# Designing a minibinder for a histidine-containing phosphotransfer protein

The target was a histidine-containing phosphotransfer protein from Rhynchospora.

Target sequence: MEQMLKKYNGMKAALFHEGFLDETFKKLEGMRDDKNPEFPFEMLSIFLMNATTMLPDLRRAVTPSTEDVSRADALVHDIKGICLSIGAMRIKNVAETFRLYFLANNIKGCIATAHQLMDEYSLFKQRIVSLMKLSEKIVSAGGKLT

Starting binder: SKEEEKEEALEKALRAFRPFKAIVESNDFIDFVFAFLDGDVDLDSPIVVILSSLASLILSFLARYLS

In silico complex, binder last:
């Protein structure tokens, strides 16, 4: 039990240090209560579902045969918006870079940055799923997450 | 007031979360998401479309609350 809690706390601290999560997520953690003990993970799960449904459209929009950079911009804007709800800082920053290229009419920059956004999301997803799976092991073994 | 608007946004987020949880069954919620992320669920299915719309609403209102 102590080993799992130490690993969990270390993983979460690393997520903040590496910028995968920011202070907005700490506000979200503060909303946990007896009626909603898993609220932050429920919101992360909803984020992961929502962002994952957008990725096929984004990939299509930056694929040469179906390229639509205006559509990509709309999708990236929506992804940035949902990042704000859970504090996904690294993905938000890439989305802001995409917008700068879009406003500059730099199509190659838009395409490269959209691929960077998809890569950042893949990293975020892997890190969050690992944290959530460890939290499930702790809770099912009778531990408490604080 | 600004505090009233934030409280209203939180209420709207929780109100949208209720049907989301009902569709997924709250006790299996995170496990459902894992199956979804592993590709075990069709992204074009009517249920996923409904869940995606609710997810967007929940997150939009939550962002307003936390802003």
């Amino acid at each position: 039990m102590e080993q799992m809690l130490k690993k969990y706390n270390g993983m979460k601290a690393a997520l903040f240090h590496e910028g995968f999560l920011d202070e907005t997520f700490k506000k979200l953690e503060g909303m946990r209560d007896d009626k909603n003990p898993e609220f932050p993970f429920e919101m992360l799960s909803i984020f992961l579902m929502n962002a994952t449904t957008m990725l096929p459209d984004l990939r299509r929009a930056v694929t040469p045969s179906t390229e639509d950079v205006s559509r990509a911009d709309a999708l990236v804007h929506d992804i940035k918006g949902i990042c704000l709800s859970i504090g996904a800082m690294r993905i938000k920053n890439v989305a802001e870079t995409f917008r700068l290229y879009f406003l500059a009419n730099n199509i190659k920059g838009c395409i490269a940055t959209a691929h960077q956004l998809m890569d950042e999301y893949s990293l975020f997803k892997q890190r969050i799923v690992s944290l959530m799976k460890l939290s499930e092991k702790i809770v099912s073994a009778g531990g408490k997450l604080t | 007031s600004k505090e009233e608007e934030k409280e209203e946004a939180l209420e709207k987020a929780l109100r949208a979360f209720r049907p989301f949880k009902a569709i997924v069954e709250s006790n299996d919620f995170i496990d459902f998401v894992f199956a979804f992320l592993d590709g075990d669920v069709d992204l074009d299915s009517p249920i996923v479309v409904i869940l995606s719309s609710l997810a967007s609403l929940i997150l939009s209102f939550l962002a307003r609350y936390l802003s």

All structures and binding outcomes here were predicted by computer, not measured.

## Around the target's E42 and N50

The first candidate carried F17R in the binder's first helix, and its predicted hold on the target was essentially unchanged. The phenylalanine had packed against the target's E42, M43 and I46. Arginine instead formed a salt bridge with E42, hydrogen-bonded to N36 and lay against F39. Polar interactions apparently made up for the lost hydrophobic packing, and the starting binder remained the best design so far.

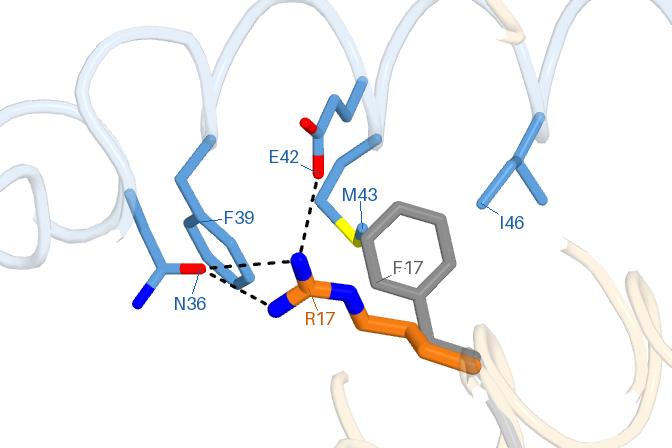
Binder change F17R beside target N36, F39, E42, M43 and I46, with the old side chain gray, the new one orange and target residues blue. Throughout, dashed lines are the polar contacts of just the one model drawn; the discussion ignores those that don't recur across predictions.

The next candidate combined I30N/D31N/A55F/Y65F, and the computed effect was strongly unfavorable for binding. Beforehand, the binder's I30 had only grazed the target, D31 had sat near the like-charged E136, A55 had packed on N50, and Y65 on M31. Afterward, the binder could not be placed with confidence. Crowding by the large ring at position 55 was one possibility, but the four changes could not be judged separately.

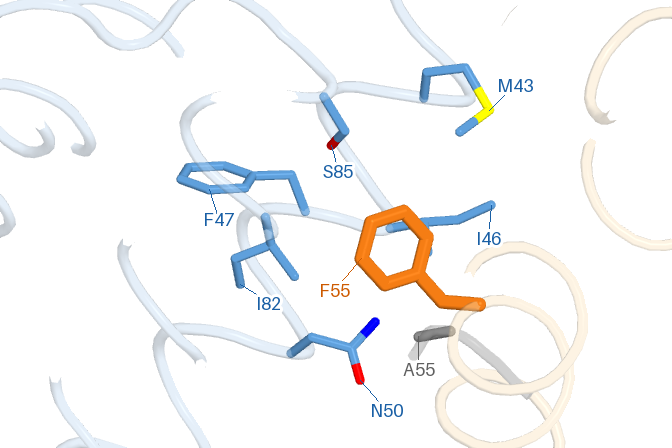
The binder's A55F, shown with target M43, I46, F47, N50, I82 and S85.

After S52F, in the third helix, the modelled interface was less stable. The small serine had lightly brushed the target's N50 and T53, whereas phenylalanine packed on M49 and T53. Meanwhile, the binder's A55 lost contact with N50, and its L59 with F47. The ring may have propped the helix away from the target, so that new packing came at the expense of existing contacts.

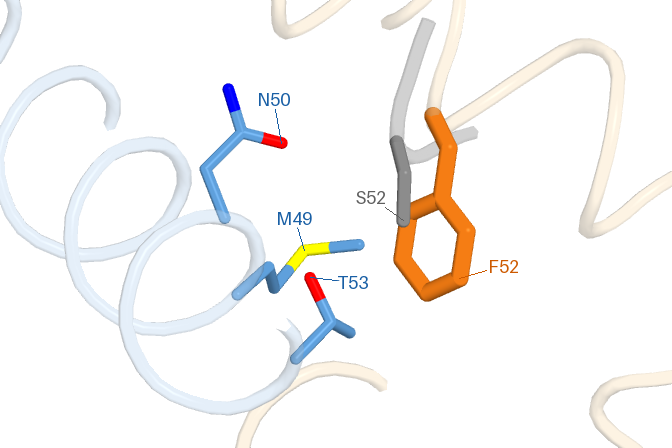
The binder's S52F near target M49, N50 and T53.

With V33I, in the second helix, the predicted hold stayed about the same. Both side chains packed on the target's S45 and M49, although the binder's neighboring F32 no longer touched M49. Valine and isoleucine are similar branched hydrophobic residues, and the extra carbon seemed to be tolerated without adding anything. Valine was retained.

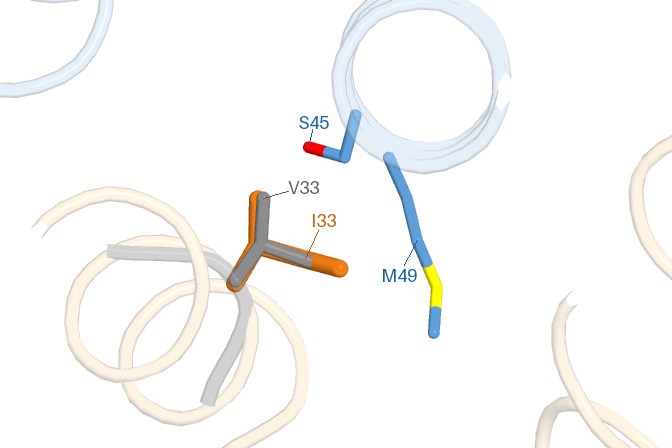
The binder's V33I against target S45 and M49.

## Along the binder's third helix

For L66E, near the binder's C terminus, the predicted effect on binding was very unfavorable. Leucine had packed on the target's T24, K27 and L28, with a backbone hydrogen bond to K27. Glutamate still touched T24 and K27 but lost L28 and the hydrogen bond, and it formed no salt bridge with the lysine. This suggested that the site favored a nonpolar partner, which can rest against the hydrocarbon stem of a lysine.

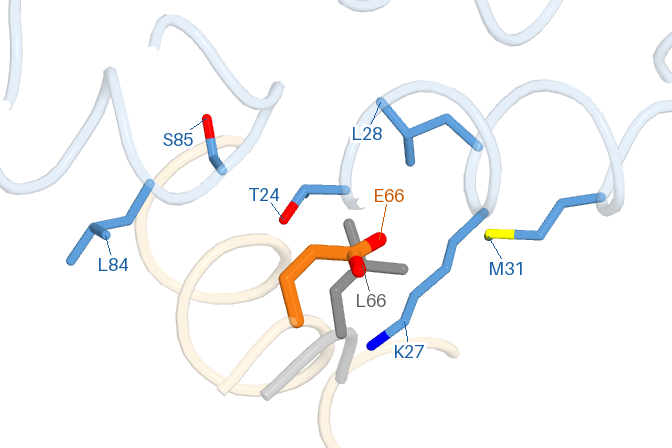
The binder's L66E among target T24, K27, L28, M31, L84 and S85.

The interface after A55V was predicted to be far less stable. Alanine had packed on the target's N50, and valine reached I46 as well. However, the binder's F29 lost I46 and its L59 lost F47. Position 55 probably had little room to spare, and valine's branching close to the backbone also suits a helix less well than alanine does.

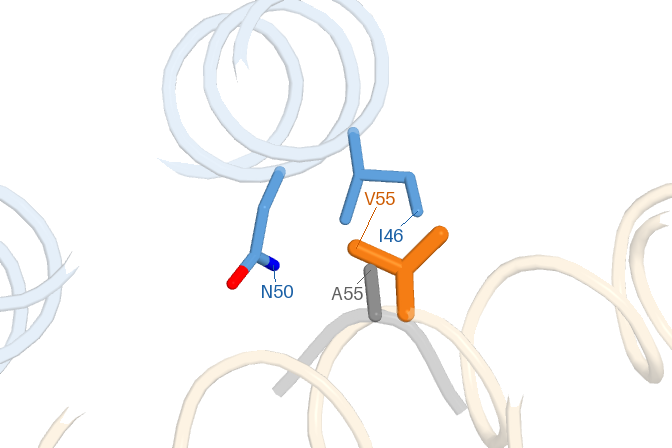
The binder's A55V next to target I46 and N50.

With L51G, the modelled hold weakened drastically. Leucine had rested on the target's M49, and the glycine variant had no reliable bound position. Glycine removes the hydrophobic side chain and makes a helix more flexible, and either could have mattered. The starting binder was still the best design so far.

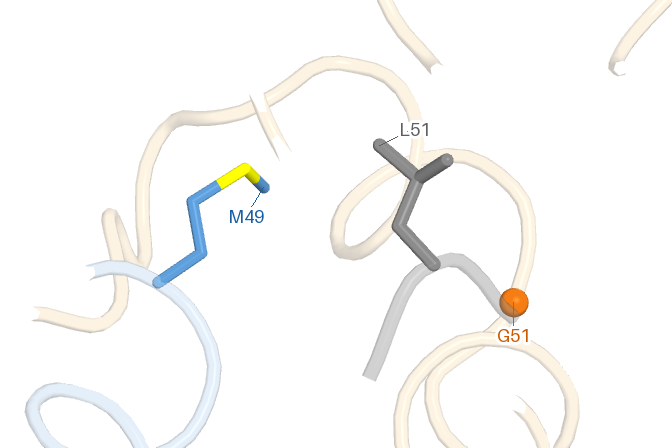
The binder's L51G near target M49, with the variant superimposed on the earlier design's pose.

## The binder's second helix and its neighbors

The next candidate carried F17R/L37I/V48K/V49D, with a computed effect that was favorable for binding. The binder's R17 again traded packing on the target's M43 and I46 for a salt bridge to E42, a hydrogen bond to N36 and contact with F39. I37 kept leucine's contacts with the target's L48 and T52 and also reached K125.

The binder's V48 had only skimmed T53, V49 had made no lasting contact, and neither charged replacement engaged the target steadily. Some packing was lost elsewhere, including that of the binder's F29 on S45. F17R had been neutral alone, but the gain could not be assigned to any single change. All four were carried forward in the new best design so far.

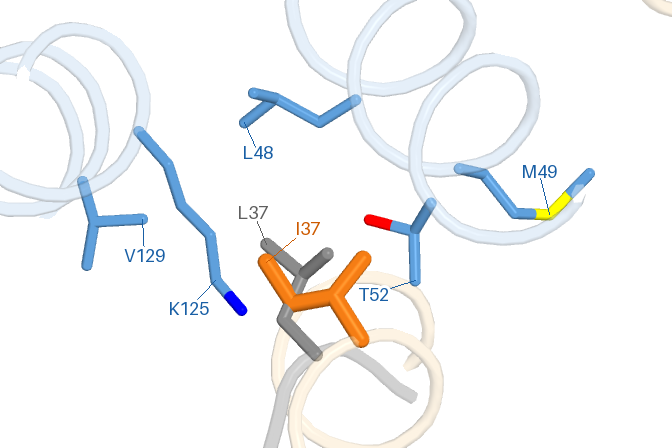
The binder's L37I with target L48, M49, T52, K125 and V129.

After F29L, the predicted interface was more stable. Leucine packed on the target's E42 and I46 just as phenylalanine had, while the binder's distant L66 lost contact with L28. These contacts did not explain the gain, although a smaller, more flexible hydrophobic side chain may have fitted more comfortably. This candidate became the best design so far.

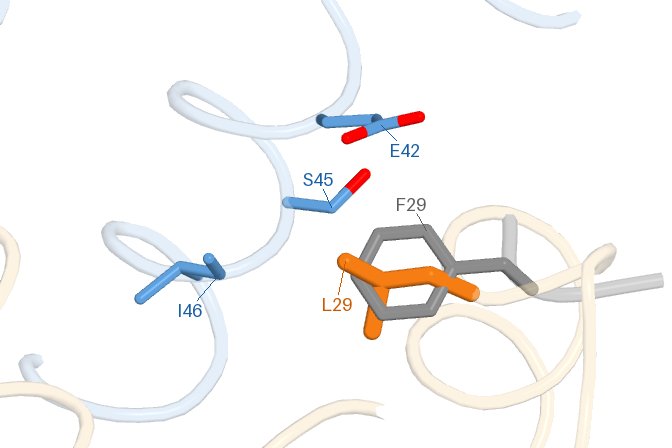
The binder's F29L beside target E42, S45 and I46.

With K21Q/F34I/F36L/L66Y, the hold was predicted to loosen sharply. At binder position 21, a salt bridge to the target's E42 became a hydrogen bond. I34 preserved the packing on V129, M132 and K133, whereas L36 kept M49 but lost T53. Y66 added L28 to the contacts with T24 and K27 but gave up the backbone hydrogen bond, and the binder's nearby L62 lost L28 and M31. Any of these changes could have contributed, and none was kept.

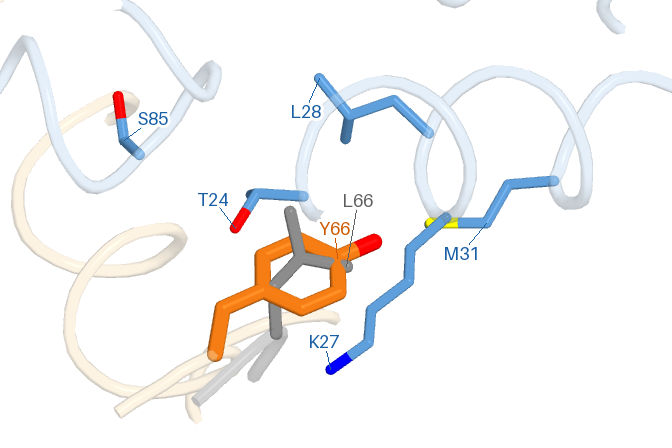
The binder's L66Y among target T24, K27, L28, M31 and S85.

## Facing the target's methionines

For I58P, in the third helix, the modelled effect on binding was severely unfavorable. Isoleucine had packed on the target's M43 and I46, while proline made no consistent contact. The binder shifted, and its first helix lost packing on M31 and F39. Proline lacks the backbone hydrogen needed for helical hydrogen bonding, so it probably distorted the helix besides removing a hydrophobic contact.

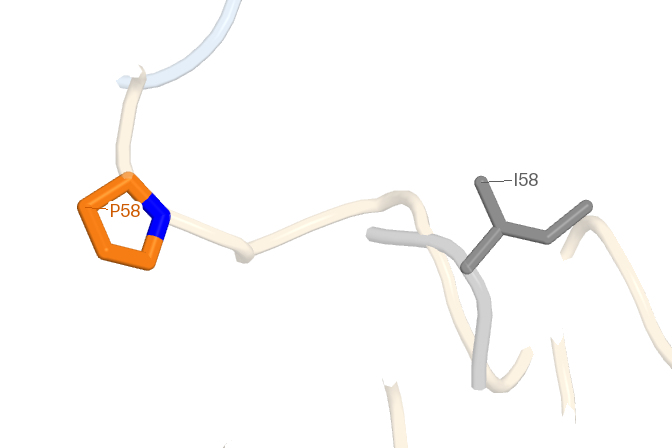
The binder's I58P, with the old binder superimposed on the new pose and no target residue near enough to draw.

The interface after Y65L was computed to be less stable. Both residues packed on the target's M31. Elsewhere, the binder's R17 lost F39, while I30 gained E42 and L66 regained L28, so the contacts gave no clear explanation. Methionine often packs well against aromatic rings, and tyrosine's broad face may have suited it better than leucine did.

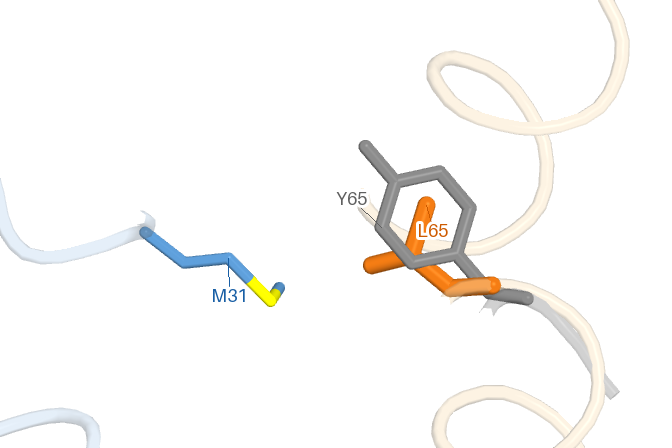
The binder's Y65L against target M31.

With L51E, the predicted hold became far weaker. In place of leucine's packing on the target's M49, there was no dependable bound arrangement at all. Glutamate is much more compatible with a helix than glycine, yet both were heavily penalized here. The simplest inference was that position 51 needed its hydrophobic side chain.

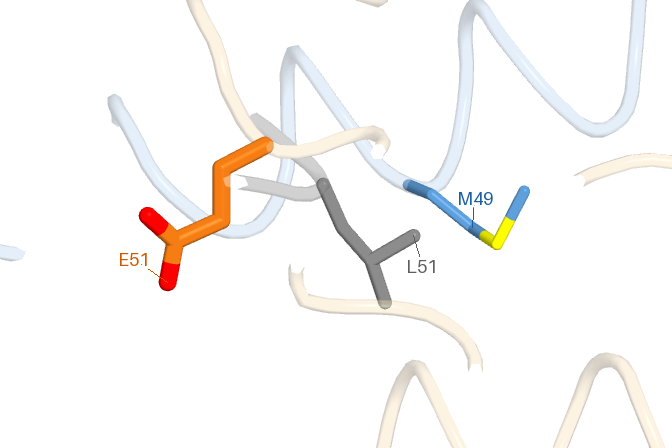
The binder's L51E near target M49.

## Around the edges of the interface

For I37N, the computed effect was unfavorable for binding. Asparagine kept isoleucine's contacts with the target's T52 and K125 but lost L48. A polar amide is a poor partner for leucine, so hydrophobic contact with L48, which both leucine and isoleucine had supplied, probably mattered.

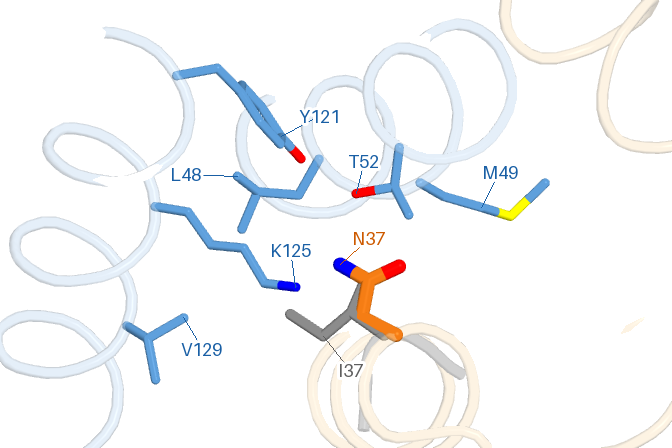
The binder's I37N with target L48, M49, T52, Y121, K125 and V129.

After L66Q, the modelled interface was much less stable. Leucine had packed on the target's T24 and K27 and made a backbone hydrogen bond to K27, but with glutamine the binder's placement became uncertain. Because glutamine is neutral, negative charge alone was unlikely to explain the earlier L66E result. Both pointed to the loss of leucine's nonpolar surface.

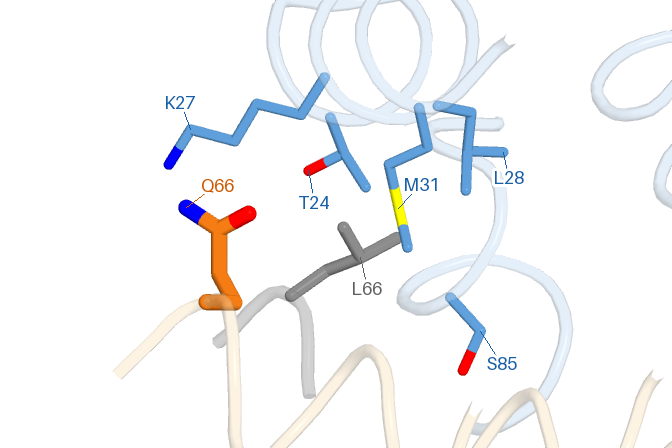
The binder's L66Q among target T24, K27, L28, M31 and S85.

With S52N, the predicted hold was about the same. Serine had grazed the target's M49, N50 and T53. Asparagine packed on T53 and made a hydrogen bond to N50 involving the backbone, but the binder's S56 lost a hydrogen bond to that same residue. The exchange seemed to even out, so this site accepted a modest polar residue more readily than phenylalanine. Serine was retained.

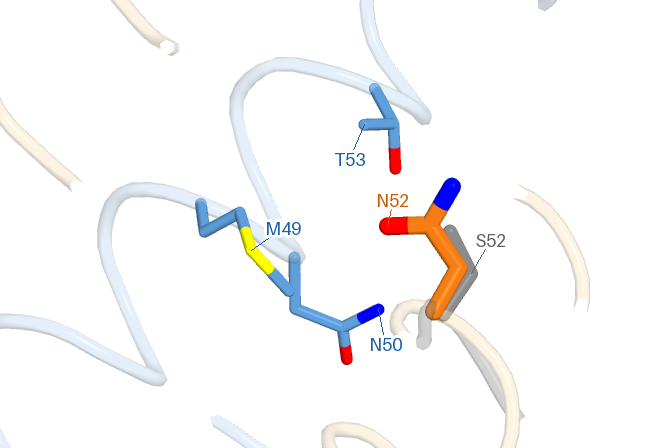
The binder's S52N near target M49, N50 and T53.

For I30A, in the second helix, the predicted effect was favorable for binding. In the best design so far, isoleucine had packed on the target's E38, F41 and M132, whereas alanine only brushed S45, M132 and E136. The binder's L29 gained contact with S45, L59 with N50 and L66 with L28, although its first helix lost packing on F39. Removing bulk may have let the helices settle better against the target. The change was kept.

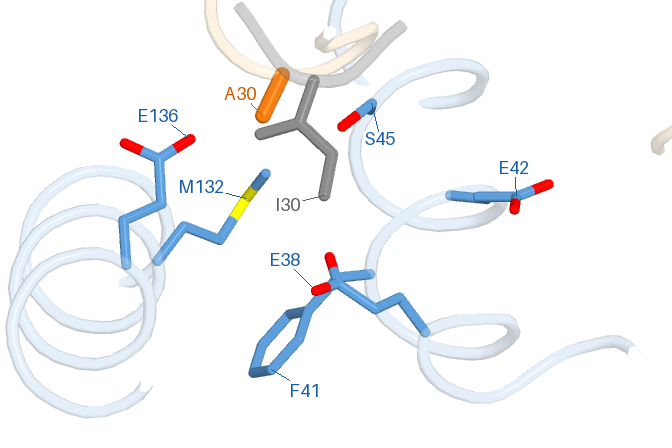
The binder's I30A with target E38, F41, E42, S45, M132 and E136.

## The interface as a whole

The best design overall carried F17R/F29L/I30A/L37I/V48K/V49D. It was predicted to bind far better than the starting binder, and its interface was modelled with confidence.

Final binder: SKEEEKEEALEKALRARRPFKAIVESNDLADFVFAFIDGDVDLDSPIKDILSSLASLILSFLARYLS

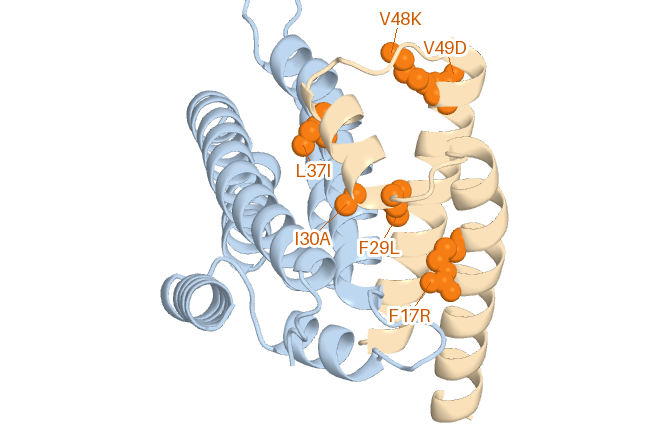
The final complex, with the target pale blue, the binder pale orange and side chains that differ from the start as orange spheres.

The predictions favored a largely hydrophobic binding face. The clearest evidence was for the binder's L51 on the target's M49, I58 on M43 and I46, and L66 on T24, K27 and L28. They also preferred tyrosine to leucine at binder position 65, against M31, and a hydrophobic residue at 37, against L48. The binder's L59 and L62 packed broadly on the target but were never varied, and F34 and F36 were changed only in a group, so their individual importance remained untested.

Size mattered too: the predictions favored alanine at binder positions 30 and 55, leucine over phenylalanine at 29, and a small polar residue at 52. Positive side chains at 17 and 21 complemented the target's E42, although arginine at 17 brought no predicted gain alone. The changes to avoid, on this computed evidence, were polar replacements at binder positions 37, 51 and 66, glycine at 51, proline at 58, and hydrophobic bulk at 52 or 55, where new contacts displaced existing ones.